Interviewer: The target is the protein called Transport-associated.

Target sequence: MKNLMNKLMMAVMVIAIAGTAFTSCKSKPKDADVKAAIETAIQAKPDASGTTVAVDNGVATLSGEVTNEAAKEDLGKTAATIMGVKSVVNNLTVRPAAPVAIAMDDPLTAAVKDATKDFPTVNATVSAGVITLKGEIQKASLQKLMMALQALKPKKVDNTQLVIK

Starting minibinder: SEEYARRYEEMSAEAYNFLNEAFWGGEGEDNPEKFMEEIRAKFKENKEAGFREAFLERFADLLAQVKNFDEEHYKKYKAVYEELAQ

Predicted structure:
Amino acid sequence: MKNLMNKLMMAVMVIAIAGTAFTSCKSKPKDADVKAAIETAIQAKPDASGTTVAVDNGVATLSGEVTNEAAKEDLGKTAATIMGVKSVVNNLTVRPAAPVAIAMDDPLTAAVKDATKDFPTVNATVSAGVITLKGEIQKASLQKLMMALQALKPKKVDNTQLVIK
Amino acid sequence: SEEYARRYEEMSAEAYNFLNEAFWGGEGEDNPEKFMEEIRAKFKENKEAGFREAFLERFADLLAQVKNFDEEHYKKYKAVYEELAQ
Repeated sequence: MKNLMNKLMMAVMVIAIAGTAFTSCKSKPKDADVKAAIETAIQAKPDASGTTVAVDNGVATLSGEVTNEAAKEDLGKTAATIMGVKSVVNNLTVRPAAPVAIAMDDPLTAAVKDATKDFPTVNATVSAGVITLKGEIQKASLQKLMMALQALKPKKVDNTQLVIK
Repeated sequence: SEEYARRYEEMSAEAYNFLNEAFWGGEGEDNPEKFMEEIRAKFKENKEAGFREAFLERFADLLAQVKNFDEEHYKKYKAVYEELAQ
């Protein structure tokens, strides 16, 4: 009984609701309250980034992307343990995490700055191994720029926002 | 499936490097027929599960780039894309 009271206190502190369950055994948690409880429990997990929860008549639907099958299963089981959840529809998709691109961005950024120094109208930014080009470039110079950037072995060079004159 | 996901990323990187080296470092702007034949040959060469999808995805990325600066080549290369995607 003590563990049940602690769980109820933690749920009440999160949603600040105390009064309705005691006076009416027929009252059920509202879908919004159930949704908030699921979101709180999921936020405690490292794999919950990019997930969305919807609750309708006690049916919890999980959507979004996770990085592995174990995370998908864990989030589904977590949602199923929440008071007021009748069933879980687990629509999470598994998308592997990008490899350690963040640790590589500083060296790539410096190399890109050097490679683009001869093209002052071009703005290049680096994120997650992807070089994004903006600004302007002469068509005759485009191949030279692209060859210099591809030699840095980026994950991708996105020149679709670059204006070619 | 962690192993498959890692292998798919490797195939995707291989496809990206091949396509962009062939286009920017090769004759993609100067010899479209040779470039198109290199694309077809690479596509037929690799039979690994998932390579078709990875290659077509990276080829679509290259087409988006080519469309930005060379509509004649874009039309030719899009036709090859459609041929391979059948």

Designer: Every structure and effect on binding here is a computed prediction, not a measurement.

Interviewer: The first step makes the substitutions N20E and A64E in the binder. What happens?

Designer: Asn20, in helix 1, hydrogen-bonds to the target's Gln150 and rests against it, while Ala64, in helix 3, grazes target Thr160. The variant is expected to bind about as well as the start, which stays the best design so far. Glu20 keeps the Gln150 contacts, and Glu64 finds no steady partner. The binder's Glu21 and Asp61 lose their salt bridges and its Asn68 loses a hydrogen bond, so the contacts don't explain the even result.

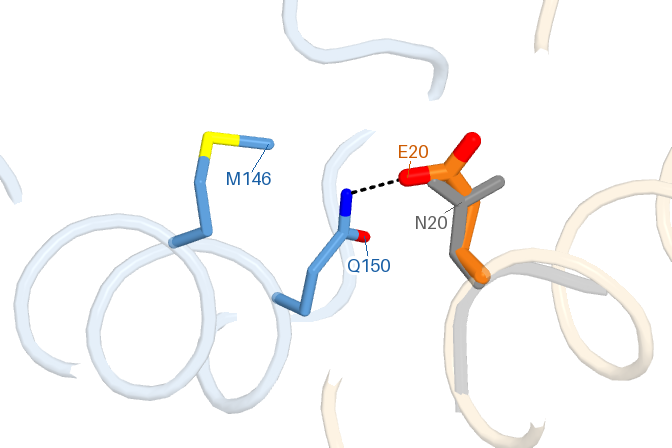
N20E beside target Met146 and Gln150, with the old side chain gray, the new one orange and target residues blue. The close-ups each come from a single predicted structure, whose polar contacts are dashed; the discussion ignores those that don't recur across predictions.

Interviewer: What about W24I?

Designer: Trp24 lies against the target's Leu142, Gln143 and Met146, and its backbone hydrogen-bonds to Gln143. A weaker binder is expected, with no reliable placement on the target. Isoleucine is hydrophobic too, but probably too small to cover the same patch.

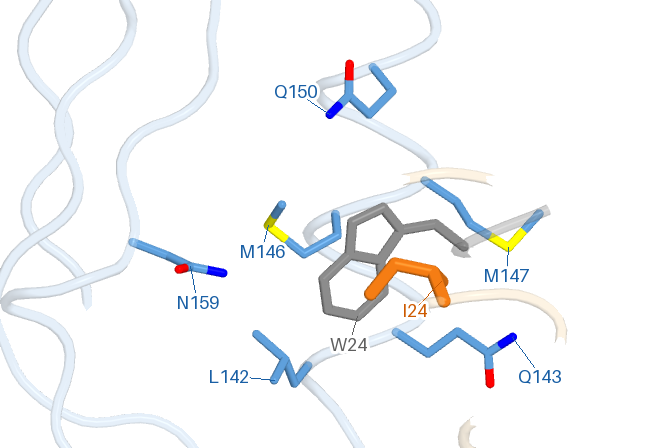
W24I with target Leu142, Gln143 and Met146.

Interviewer: And N20V, at the residue that bonds to target Gln150?

Designer: That is expected to be a weaker binder than the start. How it would sit is uncertain, but valine has no polar group to offer the glutamine's amide, which may matter.

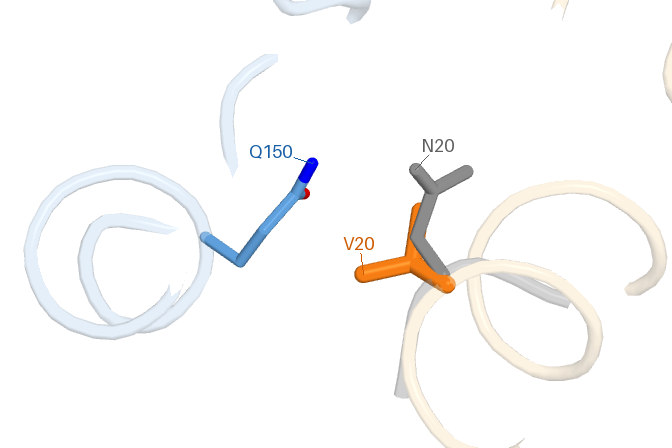
N20V laid onto the earlier design's pose, beside target Gln150.

Interviewer: How do A5P and N68D fare together?

Designer: Ala5 has no steady target contact, while Asn68 hydrogen-bonds to the backbone of target Asn159 and Leu162. The pair is expected to weaken binding, and no dependable complex emerges. Proline could disrupt helix 1, and aspartate lacks asparagine's hydrogen-bond donor; either could be responsible.

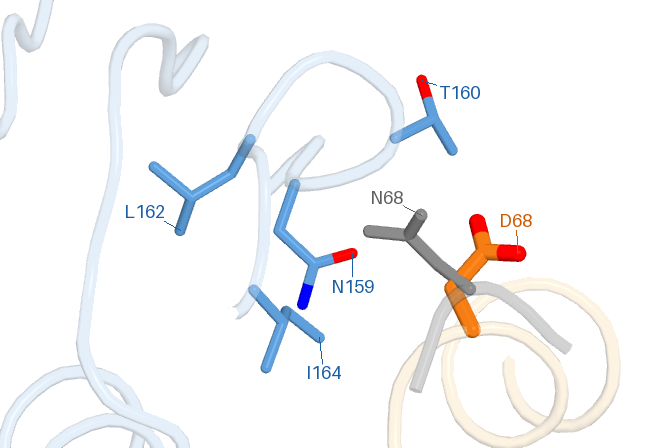
N68D with target Asn159, Thr160, Leu162 and Ile164.

Interviewer: What comes of W24V with G25Y?

Designer: Trp24 covers the patch around target Met146, and Gly25 just brushes target Met147. The prediction is a weaker binder whose contacts are unclear. Valine may leave the patch exposed, or tyrosine may crowd a spot that had no side chain.

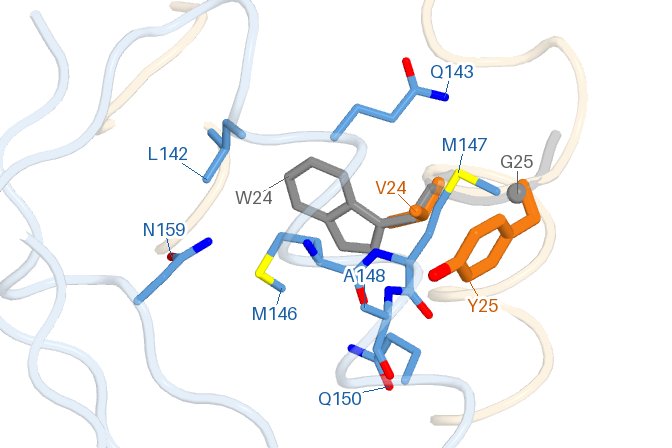
W24V and G25Y laid onto the earlier design's pose, near target Leu142, Gln143, Met146 and Met147.

Interviewer: And W24L with Q65L?

Designer: Besides the tryptophan on that patch, this replaces Gln65, which touches and hydrogen-bonds to target Asn159. It too is expected to be a weaker binder, without a settled position. The effects can't be separated, though every aliphatic replacement of Trp24 so far fits a need for its broad ring.

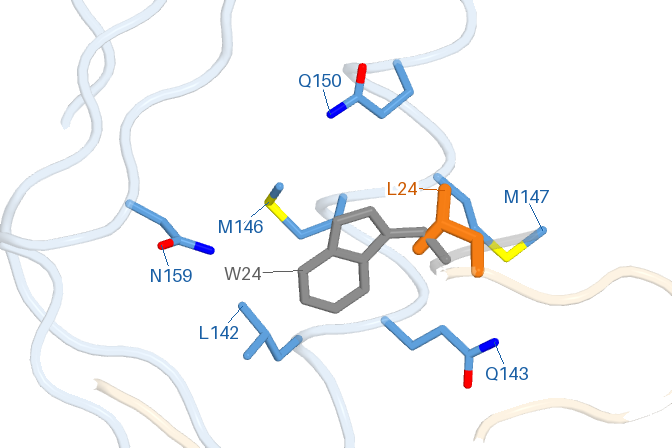
W24L laid onto the earlier design's pose, near target Leu142, Gln143 and Met146.

Interviewer: What does Y16H do?

Designer: Tyr16 lies along the target's Gln150, Lys155 and Lys156, hydrogen-bonding to Gln150 and the backbone of Val157. With histidine, weaker binding is expected, and the arrangement is uncertain. The shorter side chain probably can't reach as far as tyrosine's hydroxyl does.

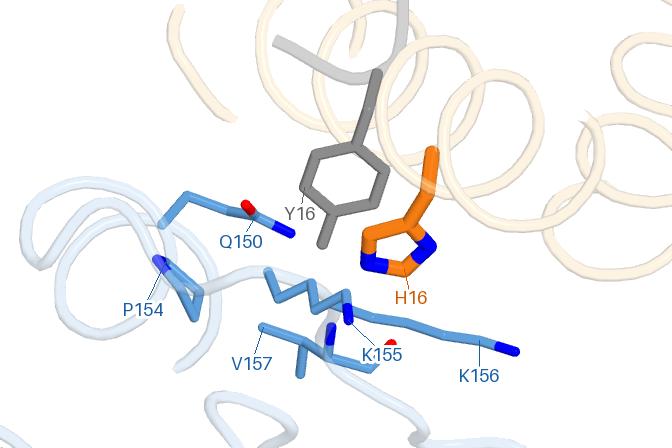
Y16H with target Gln150, Lys155, Lys156 and Val157.

Interviewer: How about N68I alone?

Designer: It replaces the amide that bonds to the target backbone at Asn159 and Leu162. This is expected to be a weaker binder, and it can't be placed with confidence. Isoleucine's side chain forms no hydrogen bonds, so, like aspartate, it may be a poor partner for that backbone.

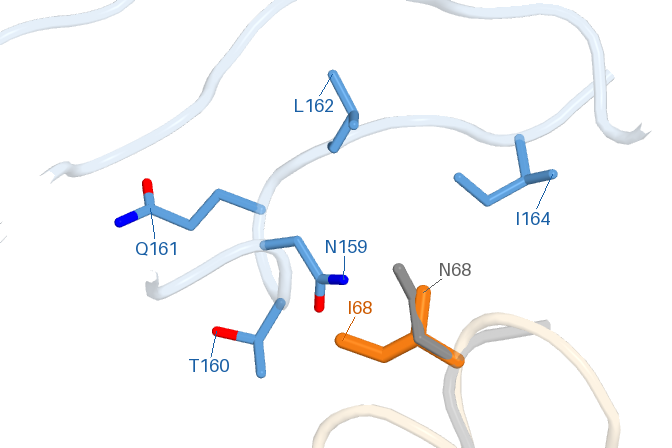
N68I laid onto the earlier design's pose, near target Asn159 and Leu162.

Interviewer: And N20R?

Designer: Again the substitution removes the asparagine paired with target Gln150. Binding is expected to be weaker, so the start remains the best design so far. There are no trustworthy new contacts, but arginine may be too long, or unwelcome near the target's positively charged Lys153.

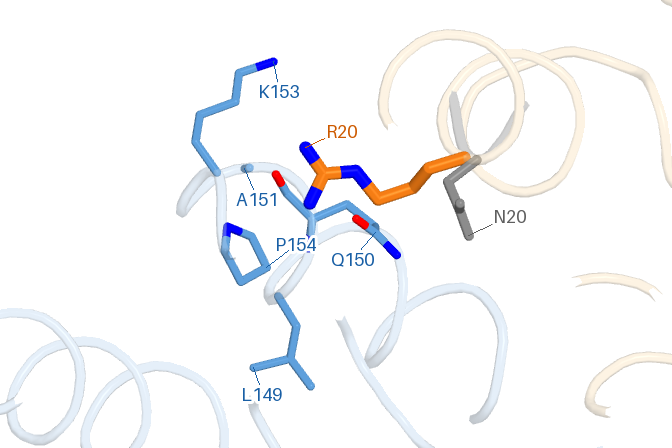
N20R laid onto the earlier design's pose, near target Gln150 and Lys153.

Interviewer: What happens with E29L?

Designer: Glu29 sits in a binder loop with no lasting target contact. The variant is expected to be a stronger binder and becomes the best design so far. Leu29 settles against target Gln143, probably adding buried surface beside the patch that the binder's Trp24 covers.

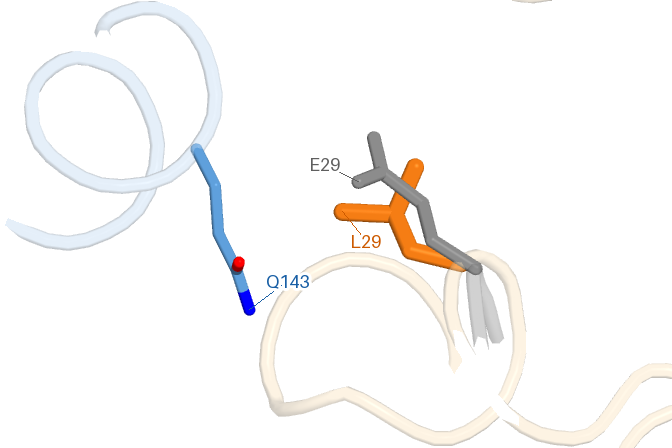
E29L beside target Gln143.

Interviewer: With Leu29 carried forward, what does N20T do?

Designer: Asn20 still touches and hydrogen-bonds to target Gln150. With threonine, a far stronger binder is expected, and the substitution is kept. Thr20 rests against Gln150 without the hydrogen bond. Elsewhere, binder Arg58 bonds to the backbone of target Lys155, and binder Asp61 and Gln65 gain packing against target Lys156 and Met146, respectively. Hydrogen bonds from binder Gln65 to target Asn159 and from binder Phe69 to target Lys139 are lost.

Threonine may let the helices seat better. Valine has nearly the same shape yet fares worse in the starting design, while glutamate is tolerated, so polarity probably matters alongside size.

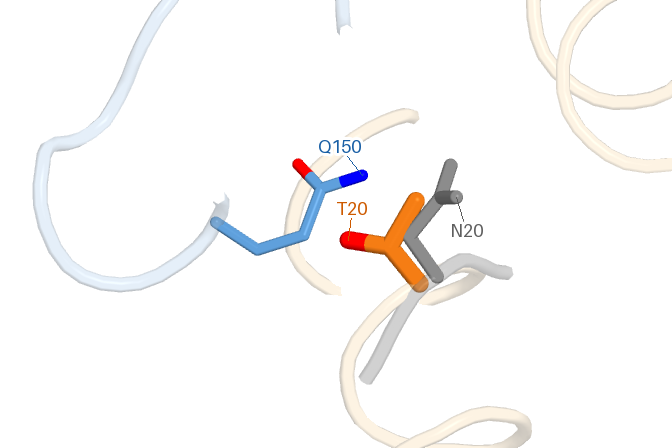
N20T beside target Gln150.

Interviewer: What about Y16D on that design?

Designer: Tyr16 here leans on the target's Gln150 and Lys156 and bonds to Gln150 and the Val157 backbone. The variant is expected to be a far weaker binder. Asp16 has no steady hold on the target, and among other shifts, binder Glu21 loses its salt bridge. As with histidine, the likely problem is losing tyrosine's reach and packing surface.

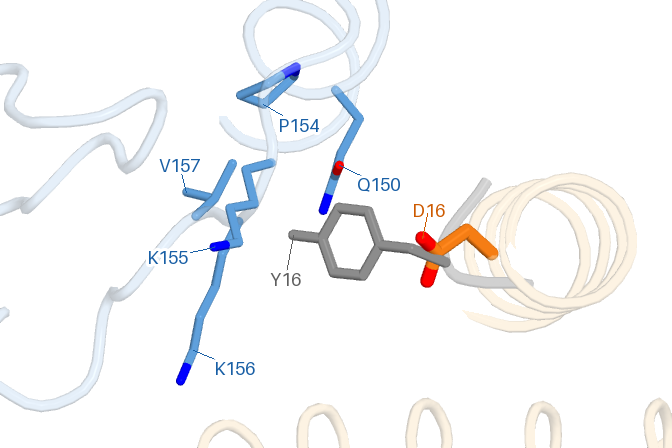
Y16D with target Gln150, Lys156 and Val157.

Interviewer: And A13Q together with E21I?

Designer: Ala13 makes no regular target contact, while Glu21 forms a salt bridge with target Lys153. Far weaker binding is expected than for the best design so far. Gln13 bonds to the backbone of target Lys155, but Ile21 has no stable partner, and binder Arg58 loses its bond to that backbone. The missing charge is a plausible cause, though this step doesn't isolate it.

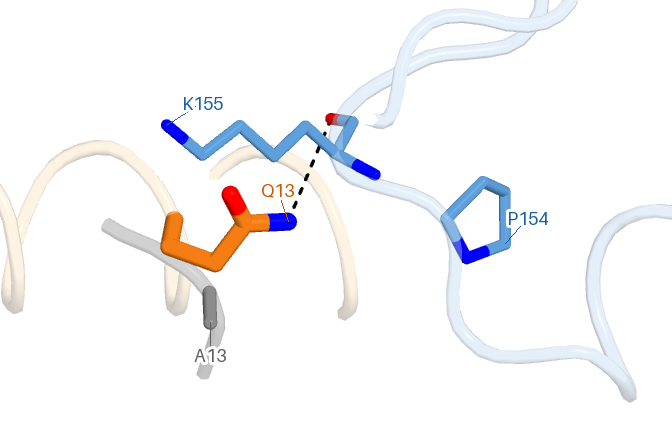
A13Q beside target Pro154 and Lys155.

Interviewer: How do N17Q and L29Q turn out?

Designer: Asn17 only skims target Lys153, and Leu29 lies against target Gln143. Together they are expected to give a stronger binder, the new best design so far. Gln17 still just skims the lysine, whereas Gln29 hydrogen-bonds to Gln143. Binder Phe69 regains its backbone bond to target Lys139 but leaves target Ile164, and binder Asn68 loses its bonds to the target backbone. The pairing of glutamine amides may explain the gain, but neither substitution can be credited alone.

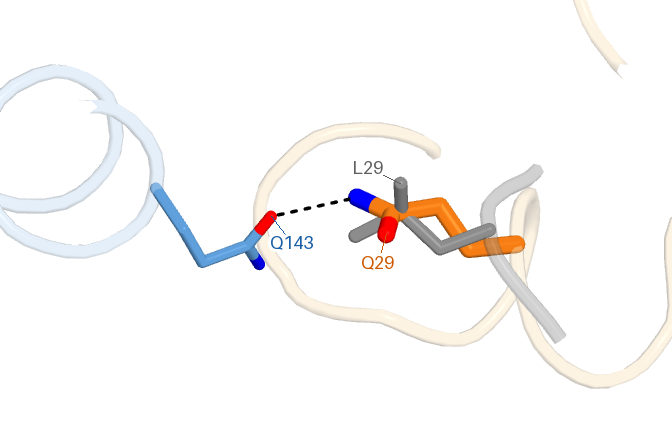
L29Q beside target Gln143.

Interviewer: From there, what do A13Q and Q17E do?

Designer: Ala13 has no steady partner, and Gln17 is at the edge of target Lys153. The expectation is an about equally strong binder, so neither substitution is kept. Gln13 bonds to the backbone of target Pro154, and Glu17 forms a salt bridge with Lys153 as binder Glu21 loses its own. That looks like trading one bridge for another.

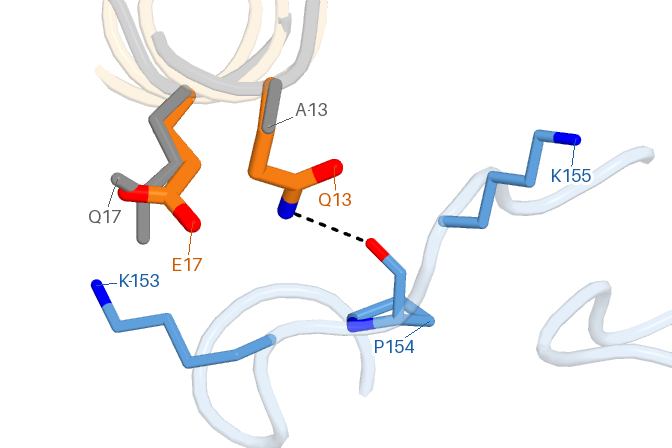
A13Q and Q17E with target Lys153, Pro154 and Lys155.

Interviewer: And E21I with Q29L?

Designer: Glu21 pairs with target Lys153, and Gln29 bonds to target Gln143. This is expected to be a far weaker binder than the best design so far. Ile21 makes no steady contact, and Leu29 returns to resting against Gln143. Leucine serves well there earlier, and both variants with E21I fall sharply, so suspicion rests mainly on losing the glutamate.

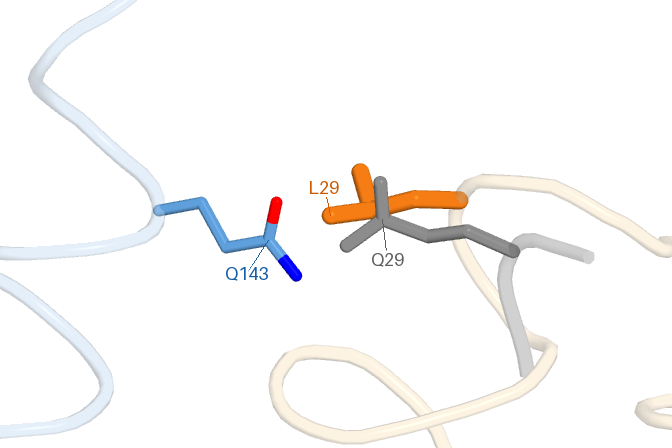
Q29L beside target Gln143.

Interviewer: Which design is best overall?

Designer: The one carrying N17Q, N20T and E29Q relative to the start. It is expected to be a far stronger binder, and its interface is predicted with confidence.

Its sequence: SEEYARRYEEMSAEAYQFLTEAFWGGEGQDNPEKFMEEIRAKFKENKEAGFREAFLERFADLLAQVKNFDEEHYKKYKAVYEELAQ

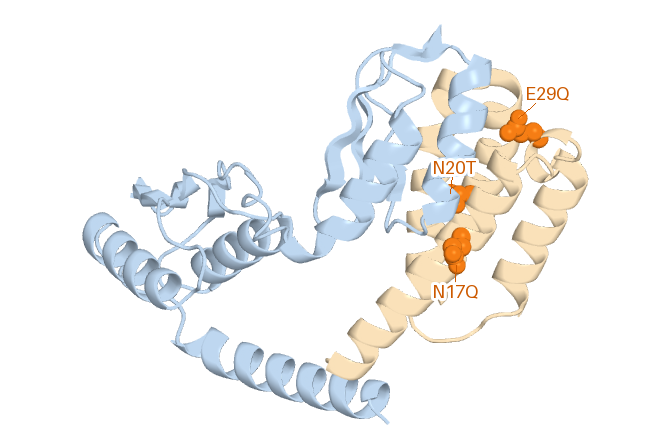
The whole final complex, with the target pale blue, the binder pale orange and side chains that differ from the start as orange spheres.

Interviewer: What does this target want from a binder?

Designer: The predictions favor large aromatic side chains on helix 1: Tyr16 reaching from target Gln150 to the Val157 backbone, and Trp24 over target Gln143 and Met146. Between them they favor a small, polar threonine at binder position 20, along with an acidic side chain near target Lys153, supplied by Glu21. Binder position 29 does better when it engages target Gln143, with leucine or, in the best design, glutamine.

On helix 3, Arg58, Asp61, Gln65 and Phe69 meet the target's Lys155, Lys156, Asn159 and Lys139, respectively, though none is varied alone. The predictions argue against shrinking the binder's aromatic anchors, putting valine or arginine at position 20 or isoleucine at 68, and probably against trading Glu21 for a hydrophobic residue.